The target was the probable 3-mercaptopyruvate sulfurtransferase (tum1) of Schizosaccharomyces pombe.

Target sequence: MFSVGKKISFILPIKGVLQKLKDNAQKTVLLDATWYLPTDTKNGKKEYLESRLPGAQYFDIDEAKDHKNPLPHMLPPADEFASYVGKLGIDRNTNVIIYDRKGFFSSPRVFWTFKVFGHEHVFLFPNAFNAWKTEGLELETGEPRTPKPVVYEGAKLNKDLVASFDDIVKVIESPDAAGVHIVDARAHERFLGNVPESRPGLASGHIPTSINIPFTETTAAGITAPKPEEDLEKVFSSHGLTDKSVPIITSCGSGVTASVLFAALKECGFKDVRVYDESWSGYGKRANEDSSLLATGP

Starting minibinder, 80 residues: DKYVRIRISGVDPELLRKFAEEVQRIAEKYGVKVEIYVDGDTIEITLRGLSEDTAEWLIFELRWLAYELGIKVEVEFRKE

The predicted pose of the binder on its target:
């Protein structure tokens, strides 16, 4: 008995997207996951209401969160996730194809969220608007379509995809015995501790033992798509990430760009990748109060 | 010609230099010409020879960089 598995990418080109949309046996829902910085003049929901890929529903990262947690963008409880996506017409057997207007920026966060709650039929469509236009296809304008709500059953948090603060502490207390790489997606100057954090009460620096791979190193120019797999392999290997079996925890400011690294690492076949959902928003406060949690410099 | 212009003032000179270096690196990715004018604590960066689509992608990446560095920027895109 032999088994030669072809890698099936969760990152779909336009032909793969169109094929799934045509499939009458399996429901497919497009999700617009466009999100912008608070300092940006653009608004993802407003843009969605003006135009979208045909039939797309909007997934609001700032709405689908743990509203009881003061930290930004924390995962919602499983039942609230289920209720949220069920209102968008998504059940457990629905193919979910996620895009964002920038290409490969906020959609990986939503991809990761679905994976965390056990949704297997989830895919990314980078550079979606340009690909759609190039194929000669029209956008949908006017009133968005109203999905028929469904019941989403079986949402359960998969702890293998989420790292907690306690998980981070275990790594930094015994780095050799843990055998885990912590990878920081933030800009290099934030990692070094050379610029103040925008929020008061957060230390400037990084998690001890972590390595810095600013998420833009993994993307094409303009953050439109991930780099081709061959180039991603070079980015990761240049930072010492060559053994695909070694566990990796990604972190950033609030979990959005750490999810870009999550998707890029999974595309390259890294087997055990988790996102530290609190990221610096939670960790940096603790590190400000306990210097053993803080590193600065290279 | 189309251009993107970035204006920054009141920023630590070393941080401003690092920002300008990163802007240069980003512009090279797009094959875009960069003109930098510095006057005291104010910098004006002009990026030329780009399409509207390239300008939009450049502006997004530049705003992200400014956000990451804690720099407030004024960005405009114009045709002339």
């Amino acid at each position: 008995m032999f088994s030669v598995g072809k890698k099936i990418s969760f990152i779909l080109p336009i032909k793969g997207v169109l094929q799934k949309l045509k499939d009458n046996a399996q429901k497919t829902v497009l999700l617009d996951a466009t999100w912008y910085l608070p300092t940006d003049t653009k608004n993802g929901k407003k843009e969605y209401l003006e135009s979208r890929l045909p039939g797309a529903q909007y997934f609001d990262i700032d709405e689908a969160k743990d509203h009881k947690n003061p930290l930004p963008h924390m995962l919602p409880p499983a039942d609230e996730f289920a209720s949220y996506v069920g209102k968008l017409g998504i059940d457990r057997n629905t193919n979910v194809i996620i895009y964002d207007r920038k290409g490969f920026f906020s959609s990986p966060r939503v991809f990761w969220t679905f994976k965390v709650f056990g949704h297997e039929h989830v895919f990314l469509f980078p550079n979606a608007f340009n690909a759609w236009k190039t194929e000669g296809l029209e956008l949908e304008t006017g009133e968005p379509r109203t999905p028929k709500p469904v019941v989403y059953e079986g949402a359960k948090l998969n702890k293998d995809l989420v790292a907690s603060f306690d998980d981070i502490v275990k790594v930094i207390e015994s780095p050799d015995a843990a055998g885990v790489h912590i990878v920081d997606a933030r800009a290099h100057e934030r990692f070094l501790g050379n610029v103040p954090e925008s929020r008061p009460g957060l230390a400037s620096g990084h998690i001890p033992t972590s390595i810095n791979i600013p998420f833009t190193e993994t993307t094409a120019a303009g953050i439109t798509a991930p780099k081709p797999e061959e180039d991603l392999e070079k980015v990761f290997s240049s930072h010492g990430l060559t053994d695909k079996s070694v566990p990796i925890i990604t972190s950033c400011g609030s979990g959005v760009t750490a999810s870009v690294l999550f998707a890029a690492l999974k595309e390259c076949g890294f087997k055990d990748v988790r996102v530290y959902d609190e990221s610096w928003s939670g960790y940096g406060k603790r590190a400000n109060e306990d210097s053993s949690l803080l590193a600065t410099g290279p | 010609d189309k251009y993107v212009r970035i204006r920054i003032s009141g920023v630590d000179p070393e941080l401003l230099r690092k920002f300008a270096e990163e802007v240069q690196r980003i512009a090279e990715k797009y094959g875009v010409k960069v003109e930098i004018y510095v006057d005291g604590d104010t910098i004006e960066i002009t990026l030329r020879g780009l399409s509207e689509d390239t300008a939009e992608w450049l502006i997004f990446e530049l705003r992200w960089l400014a956000y990451e560095l804690g720099i407030k920027v004024e960005v405009e895109f114009r045709k002339e």

All structures and changes in binding described here were predicted by a computational model, not measured.

## Step 1: E22->R and Q24->I

Both swaps lay in helix 1 of the binder. The starting design, the first baseline, could not be placed reliably on the target, so neither old residue had assignable contacts. The variant was predicted to bind worse and was dropped. Its placement was also uncertain, leaving no contacts to explain the decline.

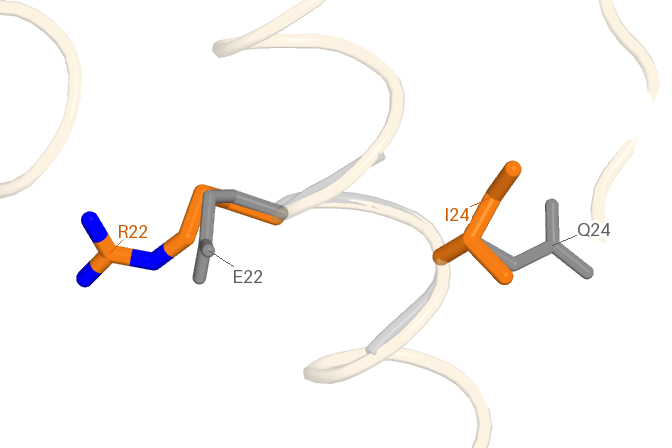
E22->R and Q24->I, with the old binder overlaid on the new pose, old side chains in gray and new in orange; target residues, blue in close-ups, are too distant to appear. Each close-up shows one of several predicted models, with close polar atoms joined by dashes; some don't hold up in repeat predictions, and the text doesn't count them.

## Step 2: Q24->I, D53->E and G70->D

Here Q24->I was combined with D53->E in helix 2 and G70->D in a loop, again with no known contacts for the old residues. The modelled interaction stayed about the same. The binder still lacked a dependable position, and the starting design remained the baseline.

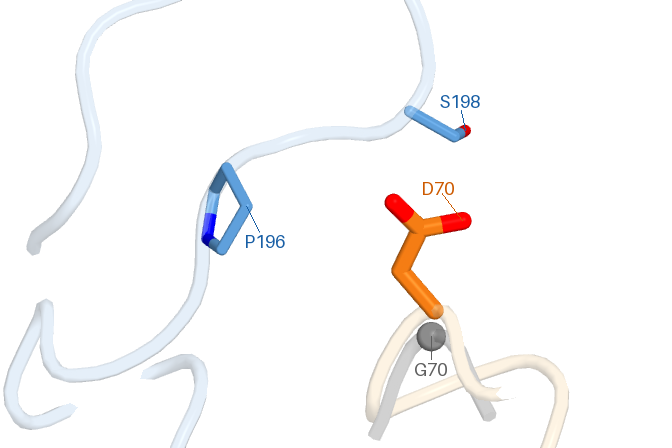
G70->D, shown with target P196 and S198.

## Step 3: V11->M, D41->G and E61->Y

Two loop swaps, V11->M and D41->G, accompanied E61->Y in helix 2. None of the old residues had an established partner. This design came out far ahead in the prediction and became the baseline.

The binder now had a defined position, with its Y61 against target T216, while its M11 and G41 made no consistent target contact. An aromatic ring may suit threonine's methyl group better than a charged glutamate does, but the gain belonged to the three swaps together.

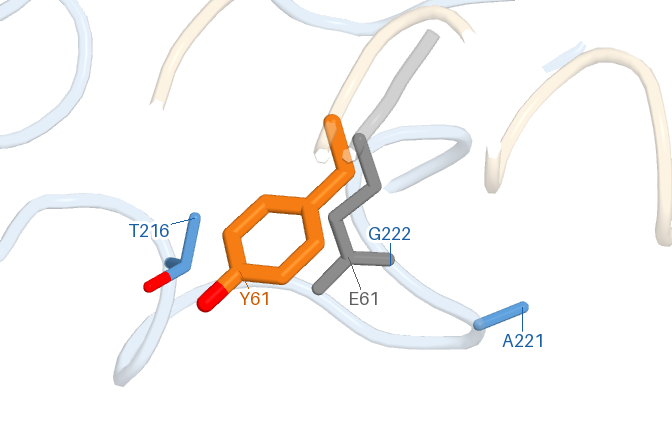
E61->Y, shown with target T216, A221 and G222.

## Step 4: G41->D

This swap restored the original aspartate in a binder loop, where glycine had no regular contact with the target. The calculation showed no real preference, and G41 stayed.

D41 also remained off the interface. Binder Y30 and R63 gained hydrogen bonds to the target backbone at G222 and T39, respectively, without evident benefit. The glycine had therefore probably contributed little in step 3.

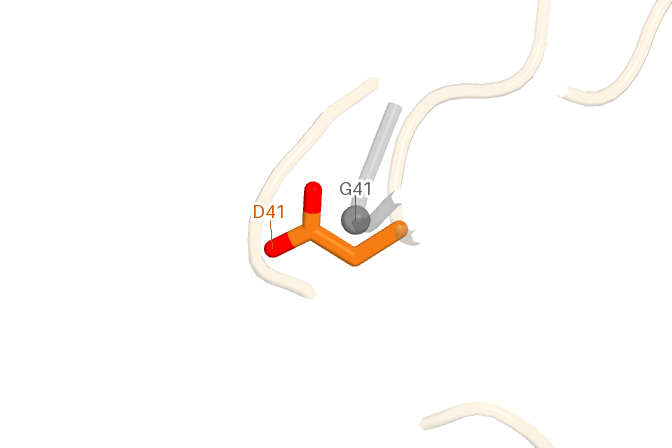
G41->D, with no target residue near enough to draw.

## Step 5: L69->N

Binder L69, in helix 2, rested against target E189. With asparagine there, the design was predicted to bind about as well, and the baseline was retained.

N69 only grazed target E189 and V195. Other contacts shifted in both directions: binder E56 gained a salt bridge to target K42, for example, while binder K18 lost its packing against E189. Position 69 appeared to be a tolerant edge of the interface.

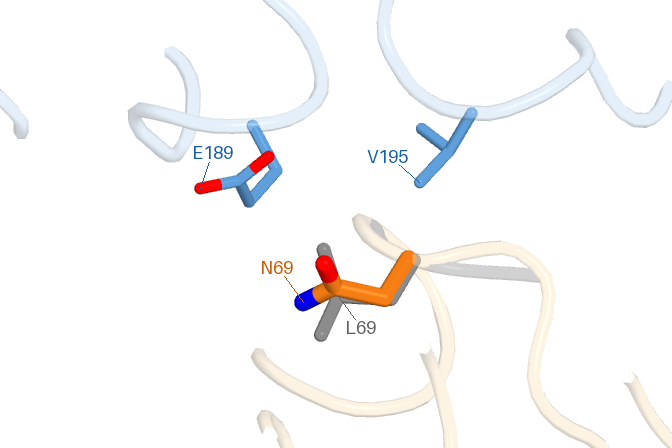
L69->N, shown with target E189 and V195.

## Step 6: Q24->I

This time Q24->I was made alone. The glutamine, in binder helix 1, had no persistent target partner. The modelled interaction got stronger, and I24 joined the baseline.

The contacts did not explain why: I24 found no partner either, and binder W57 lost its packing against target T224. Isoleucine may have helped the binder's own fold. Its effect in steps 1 and 2 could have been hidden by the other swaps or by the uncertain placement.

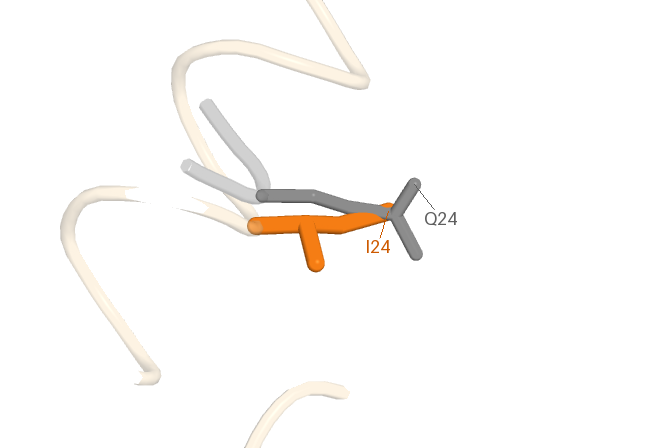
Q24->I, with no target residue within drawing range.

## Step 7: M11->V, E22->L and G41->D

Two loop reversions were combined with E22->L in helix 1. None of the old residues consistently touched the target. The variant was strongly disfavored by the calculation and was discarded.

The new residues also stayed off the target, yet the interface rearranged. Despite some added packing, binder L15 lost target E189, binder W64 lost target F105, and binder E56 lost its salt bridge to target K102. Since G41->D alone had been neutral, an indirect effect from position 11 or 22 seemed likelier. The setback in step 1 had also involved replacing E22.

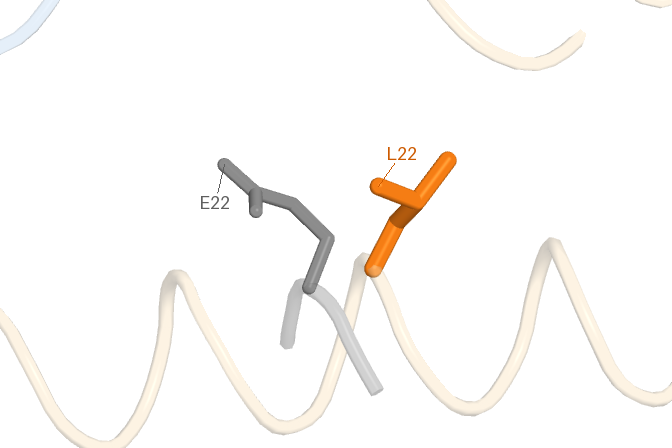
E22->L, with no target residue close enough to show.

## Step 8: L15->V

Binder L15, in helix 1, lay against target E189 and V195. Shortening it to valine made the design less likely to bind, by the model, so leucine was kept.

V15 still met V195 but no longer reached E189. Binder W57 and F60 gained packing, while the salt bridge from binder E56 to target K102 disappeared. Leucine's extra length probably let it span both target residues, and valine's branching near the backbone is also less suited to a helix.

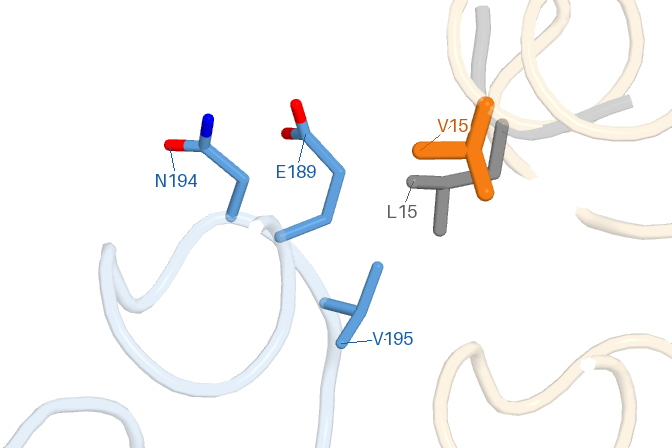
L15->V, shown with target E189, N194 and V195.

## Step 9: M11->V, G41->D and Y61->E

These swaps reversed step 3 while retaining I24. Of the old binder residues, only Y61 had a regular partner, target T216. The design fell far behind in the prediction and was set aside.

It could no longer be positioned reliably, so I24 alone was insufficient. Step 7 had kept a defined position with the same loop reversions, which suggested that Y61 helped seat the binder, although those two variants also differed at position 22.

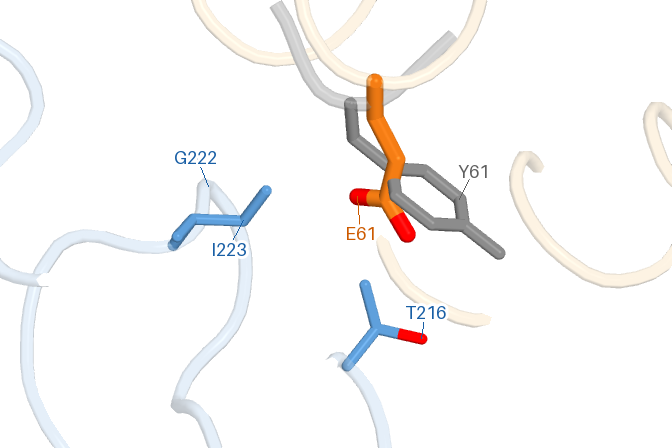
Y61->E, shown with target T216, G222 and I223.

## Step 10: K29->E and G40->N

Neither binder K29, in helix 1, nor G40, in a loop, had a lasting target contact. Predicted binding was essentially unchanged by the swaps, which were not carried forward.

The replacements stayed clear of the target, though binder W57 and F60 picked up packing against target T224 and K102, respectively. A charge reversal and a less flexible loop residue were apparently tolerated at these sites.

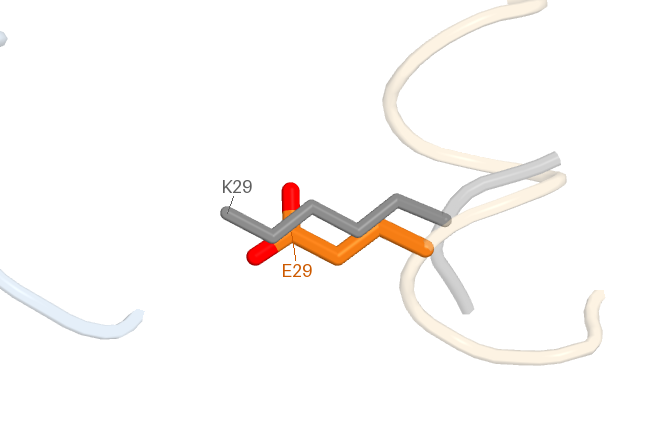
K29->E, with no target residue near enough to appear.

## Step 11: V32->I and D39->E

Each swap added one carbon to a binder residue without a regular target partner, V32 in a loop and D39 in strand 2. The variant came out roughly level in the prediction, and the baseline stood.

Neither new side chain engaged the target. Binder E56 gained a salt bridge to target K42 and binder F60 met target K102, while binder W64 lost target F105. These shifts may have offset one another.

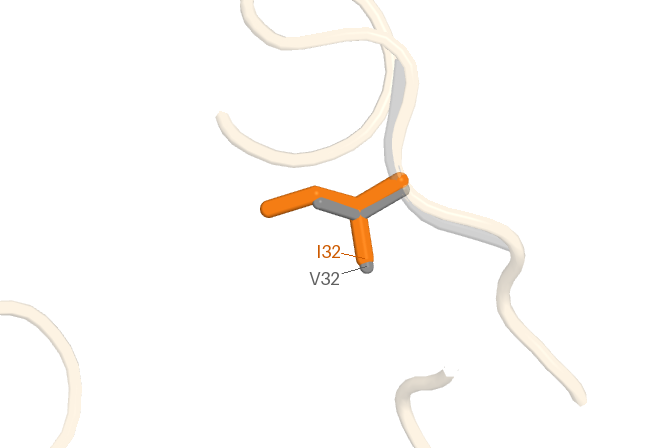
V32->I, with no target residue in drawing range.

## Step 12: T46->V, D53->Y, L69->M and V75->I

Binder T46 and V75, in strands 3 and 4, lay off the interface. In helix 2, D53 brushed target N130 and K133, and L69 rested on target E189. The combination was slightly favored by the calculation, and all four swaps entered the baseline.

Binder Y53 formed a hydrogen bond to target N127 and packed against N130 and T224. Binder M69 only skimmed target E189 and V195, and the strand positions stayed uninvolved. Binder W57 and F60 gained packing, while E56 lost its salt bridge to target K102. Tyrosine's reach and hydroxyl group offered a plausible reason for the small gain, but that swap was never tested alone.

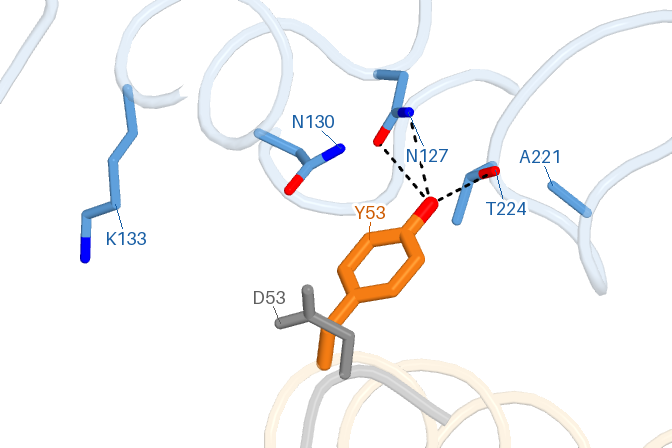
D53->Y, shown with target N127, N130, K133, A221 and T224.

## Step 13: L15->Y and W64->L

Binder L15 touched target E189 and V195, while W64, in binder helix 2, sat among target L37, F105, A187, F215 and T216. With both replaced, the modelled interaction got much weaker, and neither swap was kept.

Binder L64 retained target L37, F105 and F215 but missed A187 and T216. Binder Y15 met target V195 and P196, abandoning E189, and binder E68 lost its hydrogen bond to the backbone of target A187. Leucine probably underfilled the tryptophan's site, though the bulkier residue at position 15 may have shared the blame.

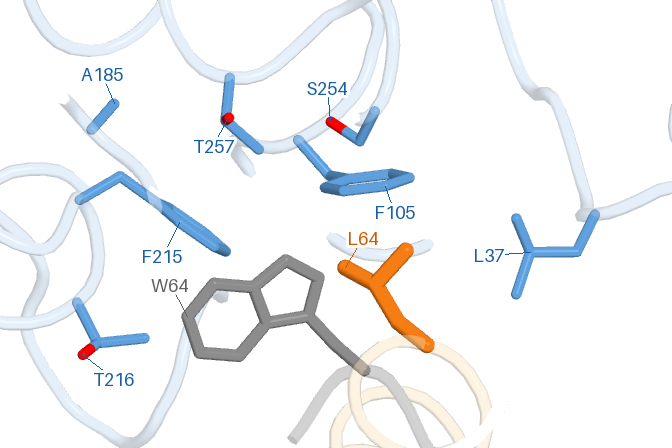
W64->L, shown with target residues including L37, F105, F215 and T216.

## Step 14: Y30->N and W64->Q

Binder Y30, in helix 1, lightly touched target A221 and G222, and binder W64 occupied the largely nonpolar site around target L37, F105 and F215. The variant was predicted to bind far worse and was rejected.

No reliable placement remained. Glutamine, smaller and polar, was probably a poor match for that site, although a contribution from Y30->N could not be excluded.

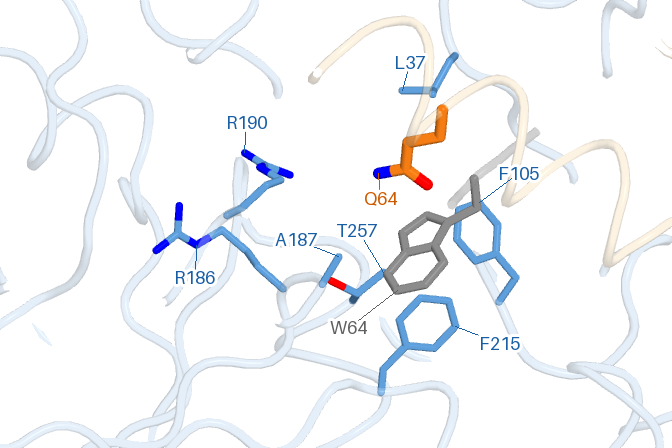
W64->Q, shown with target residues including L37, F105, A187 and F215.

## What the predictions favored

The best design was the baseline from step 12, predicted to bind far better than the start. It carried V11->M, Q24->I, D41->G, T46->V, D53->Y, E61->Y, L69->M and V75->I.

Final sequence: DKYVRIRISGMDPELLRKFAEEVIRIAEKYGVKVEIYVDGGTIEIVLRGLSEYTAEWLIFYLRWLAYEMGIKVEIEFRKE

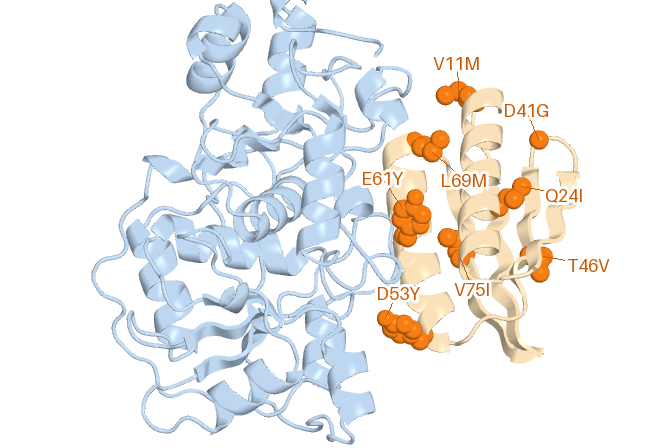
The final complex, with the target pale blue, the binder pale orange and side chains that differ from the start as orange spheres.

The predictions favored a binder whose helix 2 presented large aromatic side chains. W64 lay against target L37, F105, A187, F215 and T216, Y61 against target T216, and Y53 against target N130 and T224, with a hydrogen bond to N127. Binder W57, F60 and Y67 extended this surface. Salt bridges joined binder K18, R63 and E68 to target E189, D40 and R190, respectively, although these last six binder positions were never varied.

In helix 1, the calculation preferred leucine at position 15, spanning target E189 and V195, and isoleucine at position 24, away from the interface. It disfavored shortening L15, as well as combinations that put a smaller residue at 64, returned glutamate to 61, or replaced M11 or E22, even though those two made no consistent contact with the target.